# Nanobody design against a PadR family transcriptional regulator

A phenylalanine at the head of an acidic loop marks this site on the target, a PadR family transcriptional regulator. All structures and binding effects here are inferred by computation, not observed in experiments.

Target: MSQDIPVTGYAILGLLTFGDELTGYEIKQRADVTLRFYWVSPAMSQIYTELRRLADHGLVRADSRADGGRDVTTYAITAAGEDALRSWMDETPAGFPVLKHTVLLRLLVGHATEPQQSRRMLHDYLIELDQALHDLSEVRESLRGADGHGQPFRFPSLVADWGLDHFAAEARHARRALESLAETDSETDSETDSETGGGGGRAAE

Starting nanobody: QLQLVESGGGLVQAGGSMRLSCAASRNIGGAWRGWHRQAPGKQRELVAKIIGDGATYADSVKGRFTISRDNTKNTVYLQMNSLKVEDTAVYYCAARLYYMTNPYWGQGTQVTVSS

Structure prediction before any mutation:
């Protein structure tokens, strides 16, 4: 049964474990404020593909009803879905995360480009990190009031706190890399000016 | 898309009791539910909220009002005891799905407390 369900299917199944019935659009909204920071928020088409697969396996139930005067379809996890999620978590190793960090990749081979290009990349990354920290902070605050021991958001809050620490550390690392690149450029400029003896007016050497 | 329908409002004498109900059009589990009120000329204020098992009240109603939920009926209640004239307002229920920032609102029900 579980062998036909990809990780994305289990991720969506997990989003349905909070006791509510959601439309496909509401599942997308929940993914955007949770999965986006740690994994991927699937596109709407993928969400519906996975919901159909989950329904075909009896892991979710689709119900059509009048909601606000229109027919809408909502999805809820079934008892079989809860059992399948538990079994998958108990029997499948989480694995060590594979880091696909394009900024680190480009920095690793930074000698292949001009130093100014690497600094620009790091500045742009810092802007994105500031936005991620802001967005995740808003999500973390939204869990307040139900994040205590035994409450529904206990584990989500643990993960959000971890994510905030992670992005903050990323920002610290990026700033240190910028400082290192700036120091190296200054030393190179000074050595170049000193070697030429009269090229600059900086130091009378 | 989610409908919330309040009921139970009306006229009551000071010192009396009243129970408001708010039915949701579908099961939203232990999602955030709340009651707000707006008196004429005043800003809308939170009166009571419940999320999961935790209930919180405005100081002005603490000890007099009780929020509760019945998930089998997708309904939350506001039991209002020892009513005062200053409790006169339109009472709105609200709901917010887990992780959502924008609440859904009911149309409101009038509560009038006469001296």
């Amino acid at each position: 049964m579980s062998q036909d369900i990809p990780v994305t299917g289990y991720a969506i199944l997990g989003l349905l474990t909070f006791g509510d019935e959601l439309t496909g659009y509401e599942i997308k909204q929940r993914a955007d404020v949770t999965l986006r920071f740690y994994w991927v928020s699937p596109a709407m088409s993928q969400i519906y593909t996975e919901l159909r697969r989950l329904a075909d396996h009896g892991l979710v139930r689709a119900d059509s009803r009048a909601d606000g005067g229109r027919d809408v379809t909502t999805y809820a996890i079934t008892a079989a879905g809860e059992d399948a999620l538990r079994s998958w978590m108990d029997e499948t190793p989480a694995g060590f995360p594979v880091l696909k960090h394009t900024v680190l990749l480009r920095l690793l081979v930074g000698h292949a480009t001009e130093p100014q290009q690497s600094r620009r990349m790091l500045h742009d990354y810092l802007i994105e990190l500031d936005q991620a920290l802001h967005d995740l902070s808003e999500v973390r605050e939204s869990l307040r009031g139900a994040d205590g021991h035994g409450q529904p958001f206990r584990f989500p809050s643990l993960v959000a706190d971890w994510g905030l620490d992670h992005f903050a550390a990323e920002a610290r690392h990026a700033r240190r890399a910028l400082e290192s690149l700036a120091e190296t450029d200054s030393e190179t400029d000074s050595e170049t000016d000193s070697e030429t003896g009269g090229g600059g007016g900086r130091a009378a050497e | 898309q989610l409908q919330l329908v309040e009921s139970g409002g009306g006229l009551v004498q000071a010192g009396g009791s009243m129970r408001l109900s708010c039915a949701a059009s579908r099961n939203i589990g232990g999602a955030w539910r709340g009651w707000h009120r707006q008196a004429p000329g005043k800003q809308r204020e939170l009166v009571a909220k419940i999320i999961g098992d935790g209930a919180t009240y405005a100081d002005s109603v603490k000890g007099r009002f009780t929020i509760s939920r019945d998930n089998t009926k997708n309904t939350v209640y506001l039991q209002m005891n020892s009513l005062k004239v200053e409790d006169t307002a339109v009472y709105y229920c609200a709901a917010r799905l887990y992780y959502m920032t924008n609440p859904y609102w009911g149309q409101g029900t009038q509560v009038t407390v006469s001296s």

Numbering is sequential along each chain, with no antibody scheme. Initially, binder R26 and N27 in CDR1 meet target E21, I51 in CDR2 rests on target G145 and A146, and Y98 and Y99 in CDR3 lie against target F18, R30 and F153. Each mutant is made from, and compared with, the best design so far, called the baseline.

1. R26->G + Y98->L versus the baseline: a large predicted advantage to the baseline. Binder R26 forms a salt bridge with target E26, while Y98 lies against target F18, P152 and F153. The mutant cannot be placed reliably, so its contacts are unknown and neither mutation can be singled out.

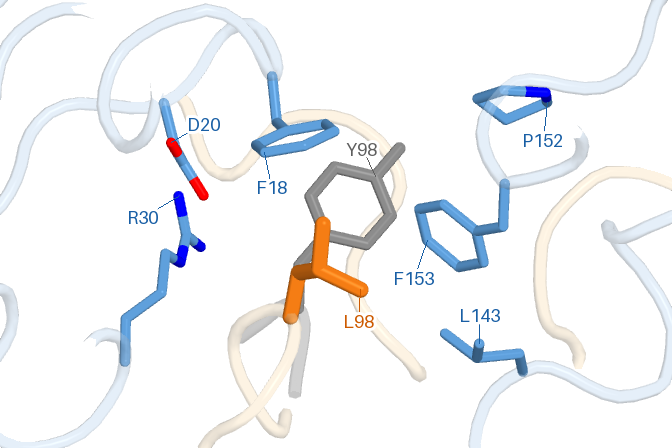
Binder Y98->L, with the old side chain gray, the new one orange, and target residues including F18, R30 and F153 blue. Each close-up shows one of several predicted models, with close polar atoms joined by dashes; the text follows the consensus of the predictions, so the two can differ.

2. With I28->H + Y99->V, the binder is predicted to bind more weakly than the baseline. CDR1 position 28 only grazes the target either way. Y99 spans a broad patch, of which valine keeps just target V33 and L143, so lost packing may contribute.

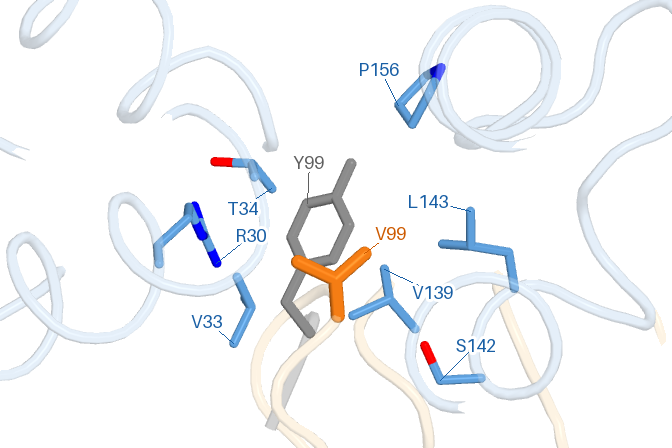
Y99->V beside target V33, T34 and L143.

3. The R26->E + Y98->G mutant, modelled with the target, appears a far weaker binder. No dependable binding geometry emerges. Plausibly, the new glutamate repels target E26, the arginine's former partner, while glycine leaves no side chain to cover target F18 and F153.

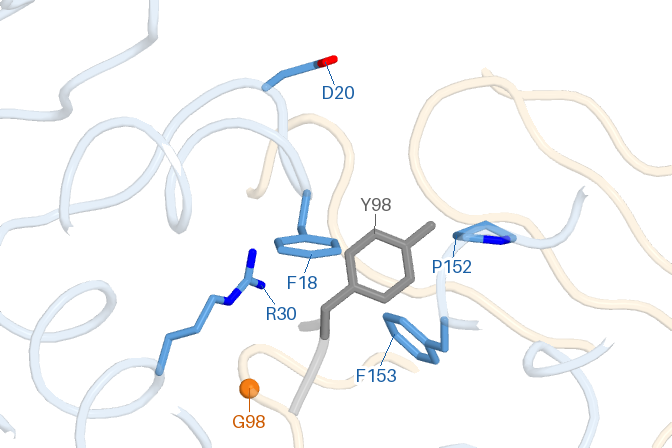
Y98->G near target F18, P152 and F153.

4. Bearing N27->R + M100->Q, the binder is expected to bind more strongly. Position 27 keeps its backbone hydrogen bond with target E21, while Q100 in CDR3 gives up methionine's packing against target E26 and Q29. Binder G29 and G30 gain backbone hydrogen bonds to target F18, G19 and D20, suggesting a better-seated CDR1. Both mutations carry forward.

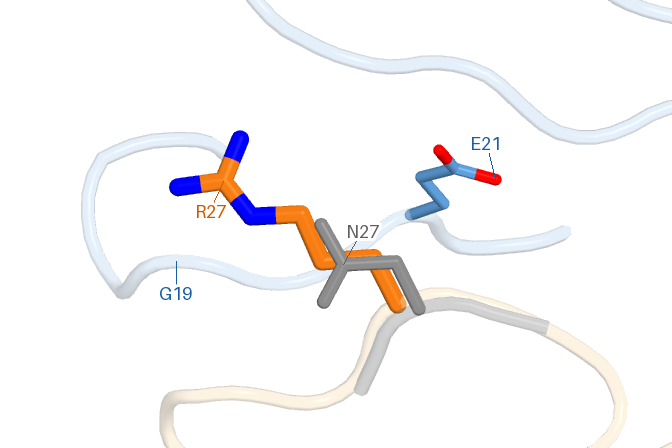
N27->R beside target G19 and E21.

5. G29->K + Y99->F against the baseline: the prediction favors the baseline. K29 in CDR1 retains glycine's backbone bonds and adds packing against target G19. F99, lacking the tyrosine hydroxyl, loses contact with target R30 and V139, a possible source of the decline.

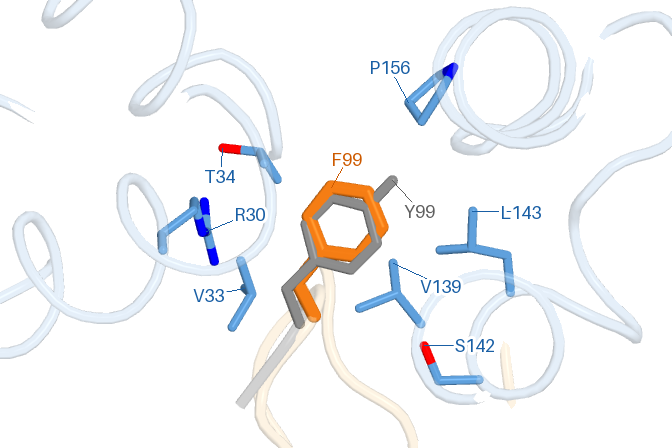
Y99->F among target R30, V33, T34 and V139.

6. The Y98->G + Y99->F mutant is computed to bind more weakly than the baseline. G98 gives up tyrosine's packing against target F18, R30, L143, F153 and P156. F99 now reaches these residues, apparently without compensating, and binder R27 trades its backbone pairing with target E21 for a bond to target G19.

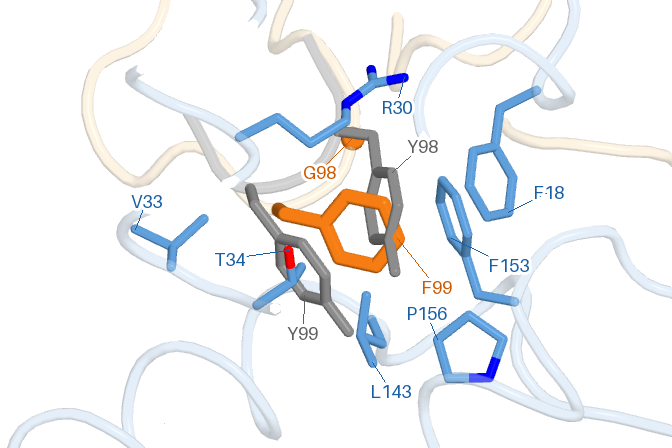
Y98->G + Y99->F with target F18, R30, L143 and F153.

7. Modelled in the complex, I28->R + G30->R looks much weaker. Baseline G30 bonds through its backbone to target F18 and D20, while I28 hardly makes contact. Two long arginines may crowd this close approach, but the mutant has no trustworthy placement to confirm it.

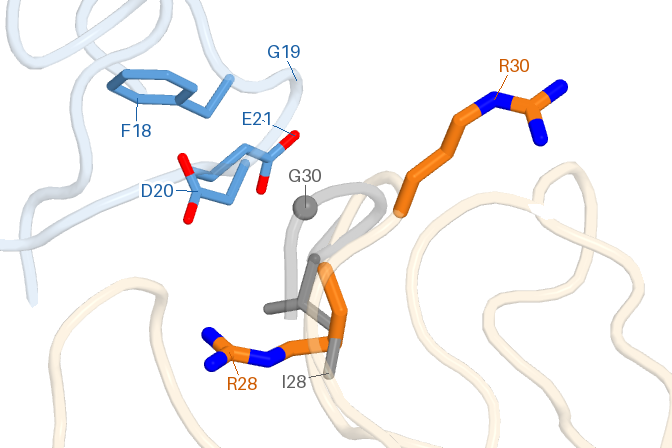
I28->R + G30->R by target F18, G19, D20 and E21.

8. Carrying G29->K + G30->S, the binder is predicted to hold the target more strongly. S30 loses glycine's backbone bond to target F18 but adds a hydrogen bond to target D20 and packing against F18 and F153. K29 again leans on target G19. A small hydroxyl donor plausibly suits the aspartate, though serine is not tested alone. Both mutations join the baseline.

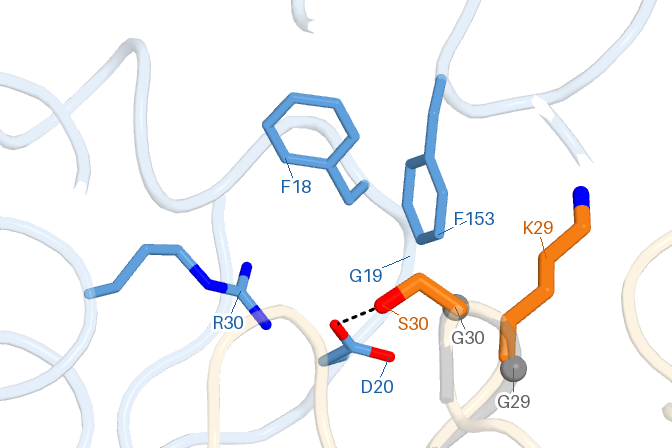
G29->K + G30->S with target F18, G19, D20 and F153.

9. I51->L + Y99->F versus the baseline: computed advantage to the baseline. Leucine touches target A146 and F153 just as isoleucine does, and F99 keeps tyrosine's partners while adding target R30. The contacts do not explain the decline.

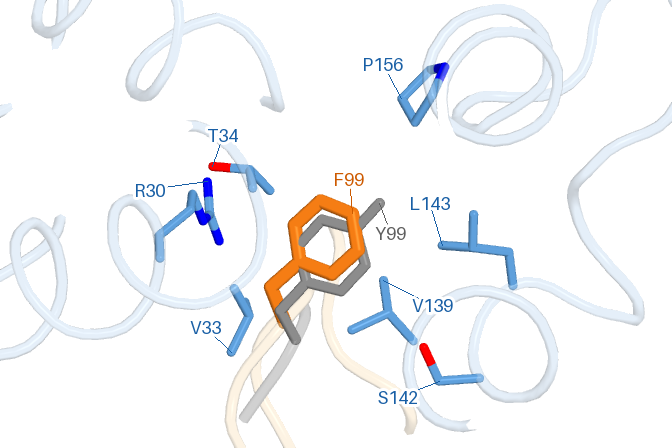
Y99->F near target R30, V33, V139 and L143.

10. With Y98->F + Y99->F, predicted binding is weaker than the baseline's. Both CDR3 rings lose their hydroxyls. Position 98 lets go of target F18, R30 and P156, while position 99 shifts from target V33 and V139 toward R30, F153 and P156. The rearranged rings may fit less well.

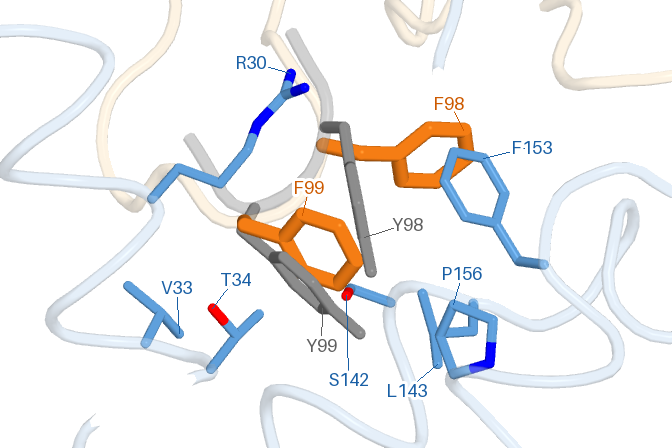
Y98->F + Y99->F among target R30, L143, F153 and P156.

11. The R27->H + S30->N mutant, as modelled, seems a weaker binder. Histidine keeps the backbone pairing with target E21 but loses arginine's salt bridge to it. N30 bonds to the backbone of target F18 instead of to D20, and binder K29 also releases D20. A looser hold on these acidic residues is a likely cause.

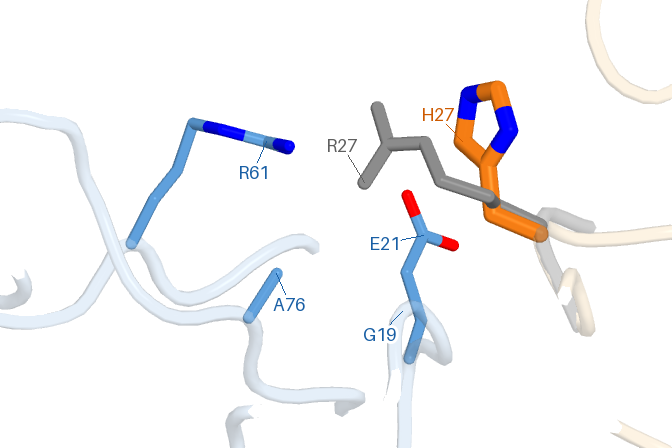
R27->H with target G19, E21 and R61.

12. Bearing I51->Y + D53->L, the binder is expected to bind far less strongly. In CDR2, I51 sits against target A146 and F153, while D53 only brushes target Q151. Tyrosine may be too bulky here, or leucine may disturb the binder's loop, but the mutant's placement is too uncertain to tell.

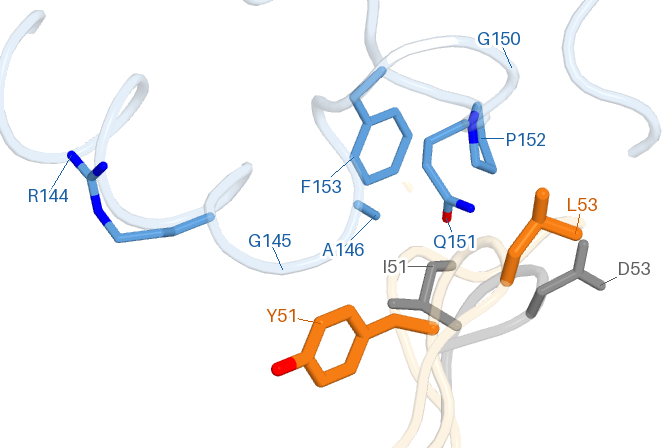
I51->Y + D53->L, overlaid on the baseline's pose, near target A146, Q151 and F153.

13. K29->S + Y99->S against the baseline: a predicted tie, so the baseline stays. S29 keeps the backbone bonds and adds a side-chain hydrogen bond to target G19, while S99 retains only target V33. Gain and loss may cancel, or the Y99 ring may matter less than its contacts suggest.

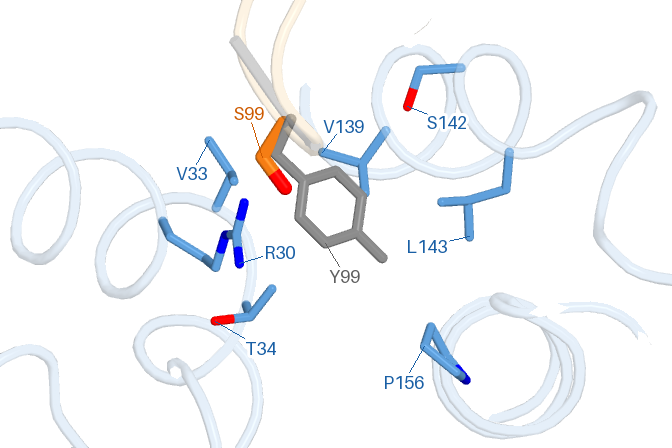
Y99->S beside target V33, T34, V139 and L143.

14. The I51->P + Y99->F mutant is computed to bind about as strongly as the baseline, which is retained. Proline loses steady contact with target A146 and F153, F99 keeps tyrosine's partners, and binder Q100 gains a hydrogen bond to target Q29. Only position 51 separates this from mutant 9, so proline outperforms leucine here, suggesting that packing at this position is dispensable.

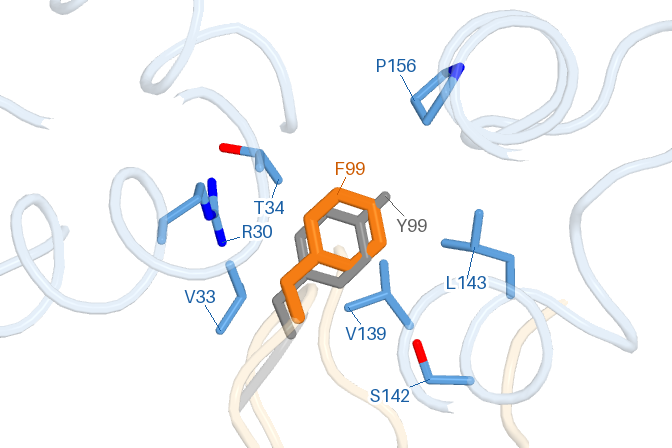
Y99->F with target V33, T34, V139 and L143.

15. Modelled with the target, I51->L + Y98->R appears a much weaker binder. L51 loses target F153, and R98 keeps only target L143 and F153 from tyrosine's partners. Mutant 9 shares L51 and suffers less, hinting that a positive charge suits this largely nonpolar patch near target R30 poorly.

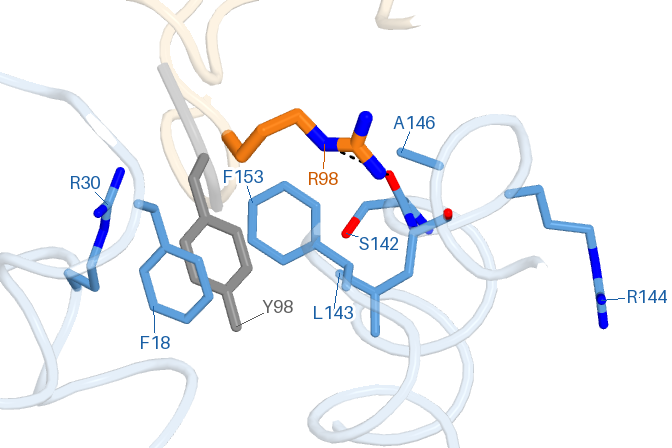
Y98->R near target F18, R30, L143 and F153.

16. Carrying D53->T + Y104->D, the binder has roughly unchanged predicted affinity, and neither mutation is kept. Position 53 still just skims target Q151. At the end of CDR3, D104 loses tyrosine's hydrogen bond to target E26, and binder L97 also leaves that residue, so these contacts seem to contribute little.

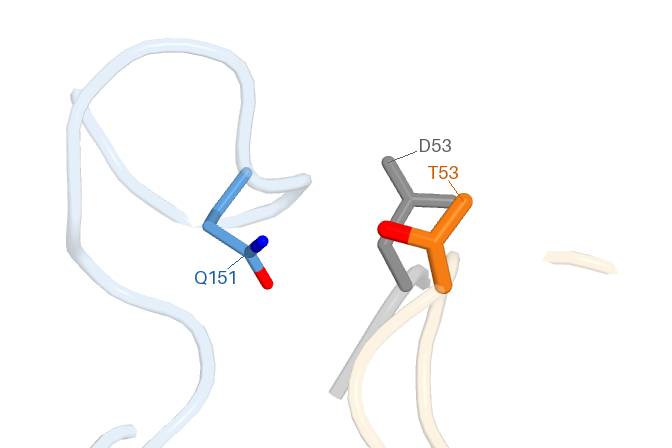
D53->T beside target Q151.

17. W32->R + Y98->L versus the baseline: predicted advantage to the mutant, which becomes the baseline. In CDR1, R32 keeps the hydrogen bond to the backbone of target S142 and trades packing against target R144 and G145 for a bond to the R144 backbone. L98 releases target L143 and P156, still covers F18, R30 and F153, and adds a backbone bond to target R30. Leucine also appears in the much poorer mutant 1, so the accompanying mutations seem to matter.

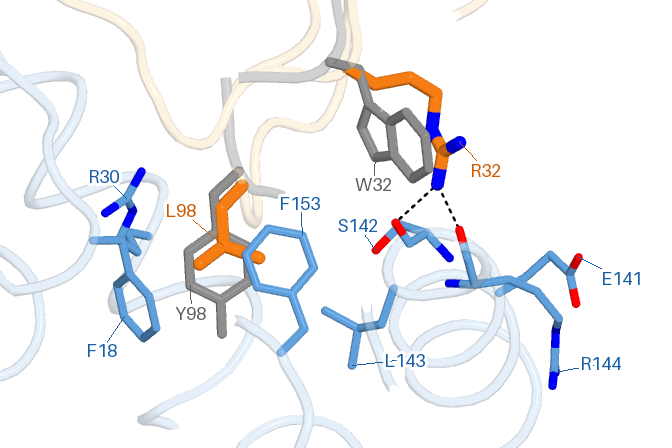
W32->R + Y98->L with target F18, R30, S142, R144 and F153.

18. With R27->G + Y99->I, the binder is predicted to bind more weakly than the baseline. Glycine preserves the backbone pairing with target E21 but loses the salt bridge. I99 touches target S142 in place of R30, V33, T34 and V139. Either loss could account for the result.

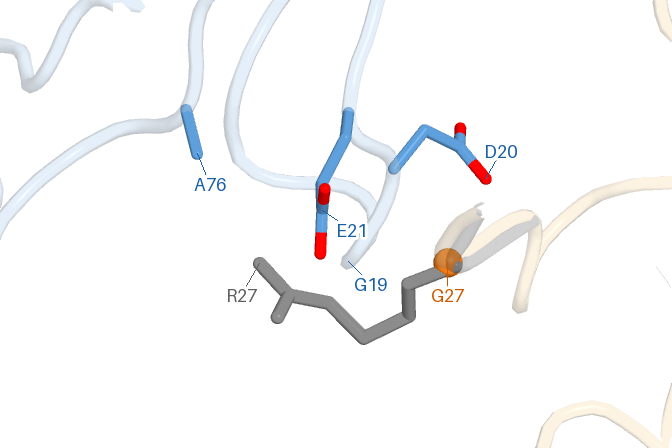
R27->G beside target G19, D20 and E21.

The best design overall is mutant 17, carrying N27->R + G29->K + G30->S + W32->R + Y98->L + M100->Q. It is predicted to bind far better than the starting nanobody, and its interface is modelled with confidence.

Final nanobody: QLQLVESGGGLVQAGGSMRLSCAASRRIKSARRGWHRQAPGKQRELVAKIIGDGATYADSVKGRFTISRDNTKNTVYLQMNSLKVEDTAVYYCAARLLYQTNPYWGQGTQVTVSS

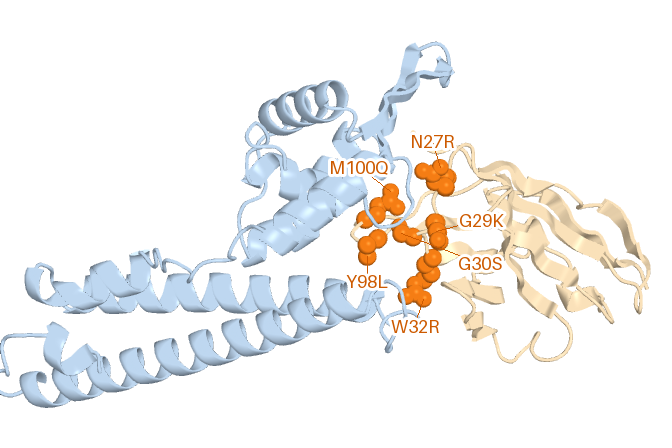
The final complex, with the target pale blue, the binder pale orange, and side chains that differ from the start as orange spheres.

Because mutations come in pairs, preferences at single positions are inferences. The predictions favor a CDR1 that lies along the target's F18–E21 loop through backbone hydrogen bonds. Arginines at binder positions 26 and 27 complement target E26 and E21, and a small hydrogen-bond donor at 30 suits target D20. Position 29 works mainly through its backbone and appears to accept lysine or serine, while arginine at 32 reaches the backbone of target S142 and R144.

In CDR3, the predictions favor a substantial, uncharged side chain at 98, leucine or tyrosine, against target F18 and F153. Tyrosine remains the safest choice at 99, over target V33, T34 and V139: no mutant replacing it improves on its baseline, although two tie. Contacts from binder positions 51, 53 and 104 seem less important. The predictions disfavor combinations that remove R26 or R27, crowd positions 28 and 30 with arginines, put leucine or tyrosine at 51, or place glycine or a positive charge at 98.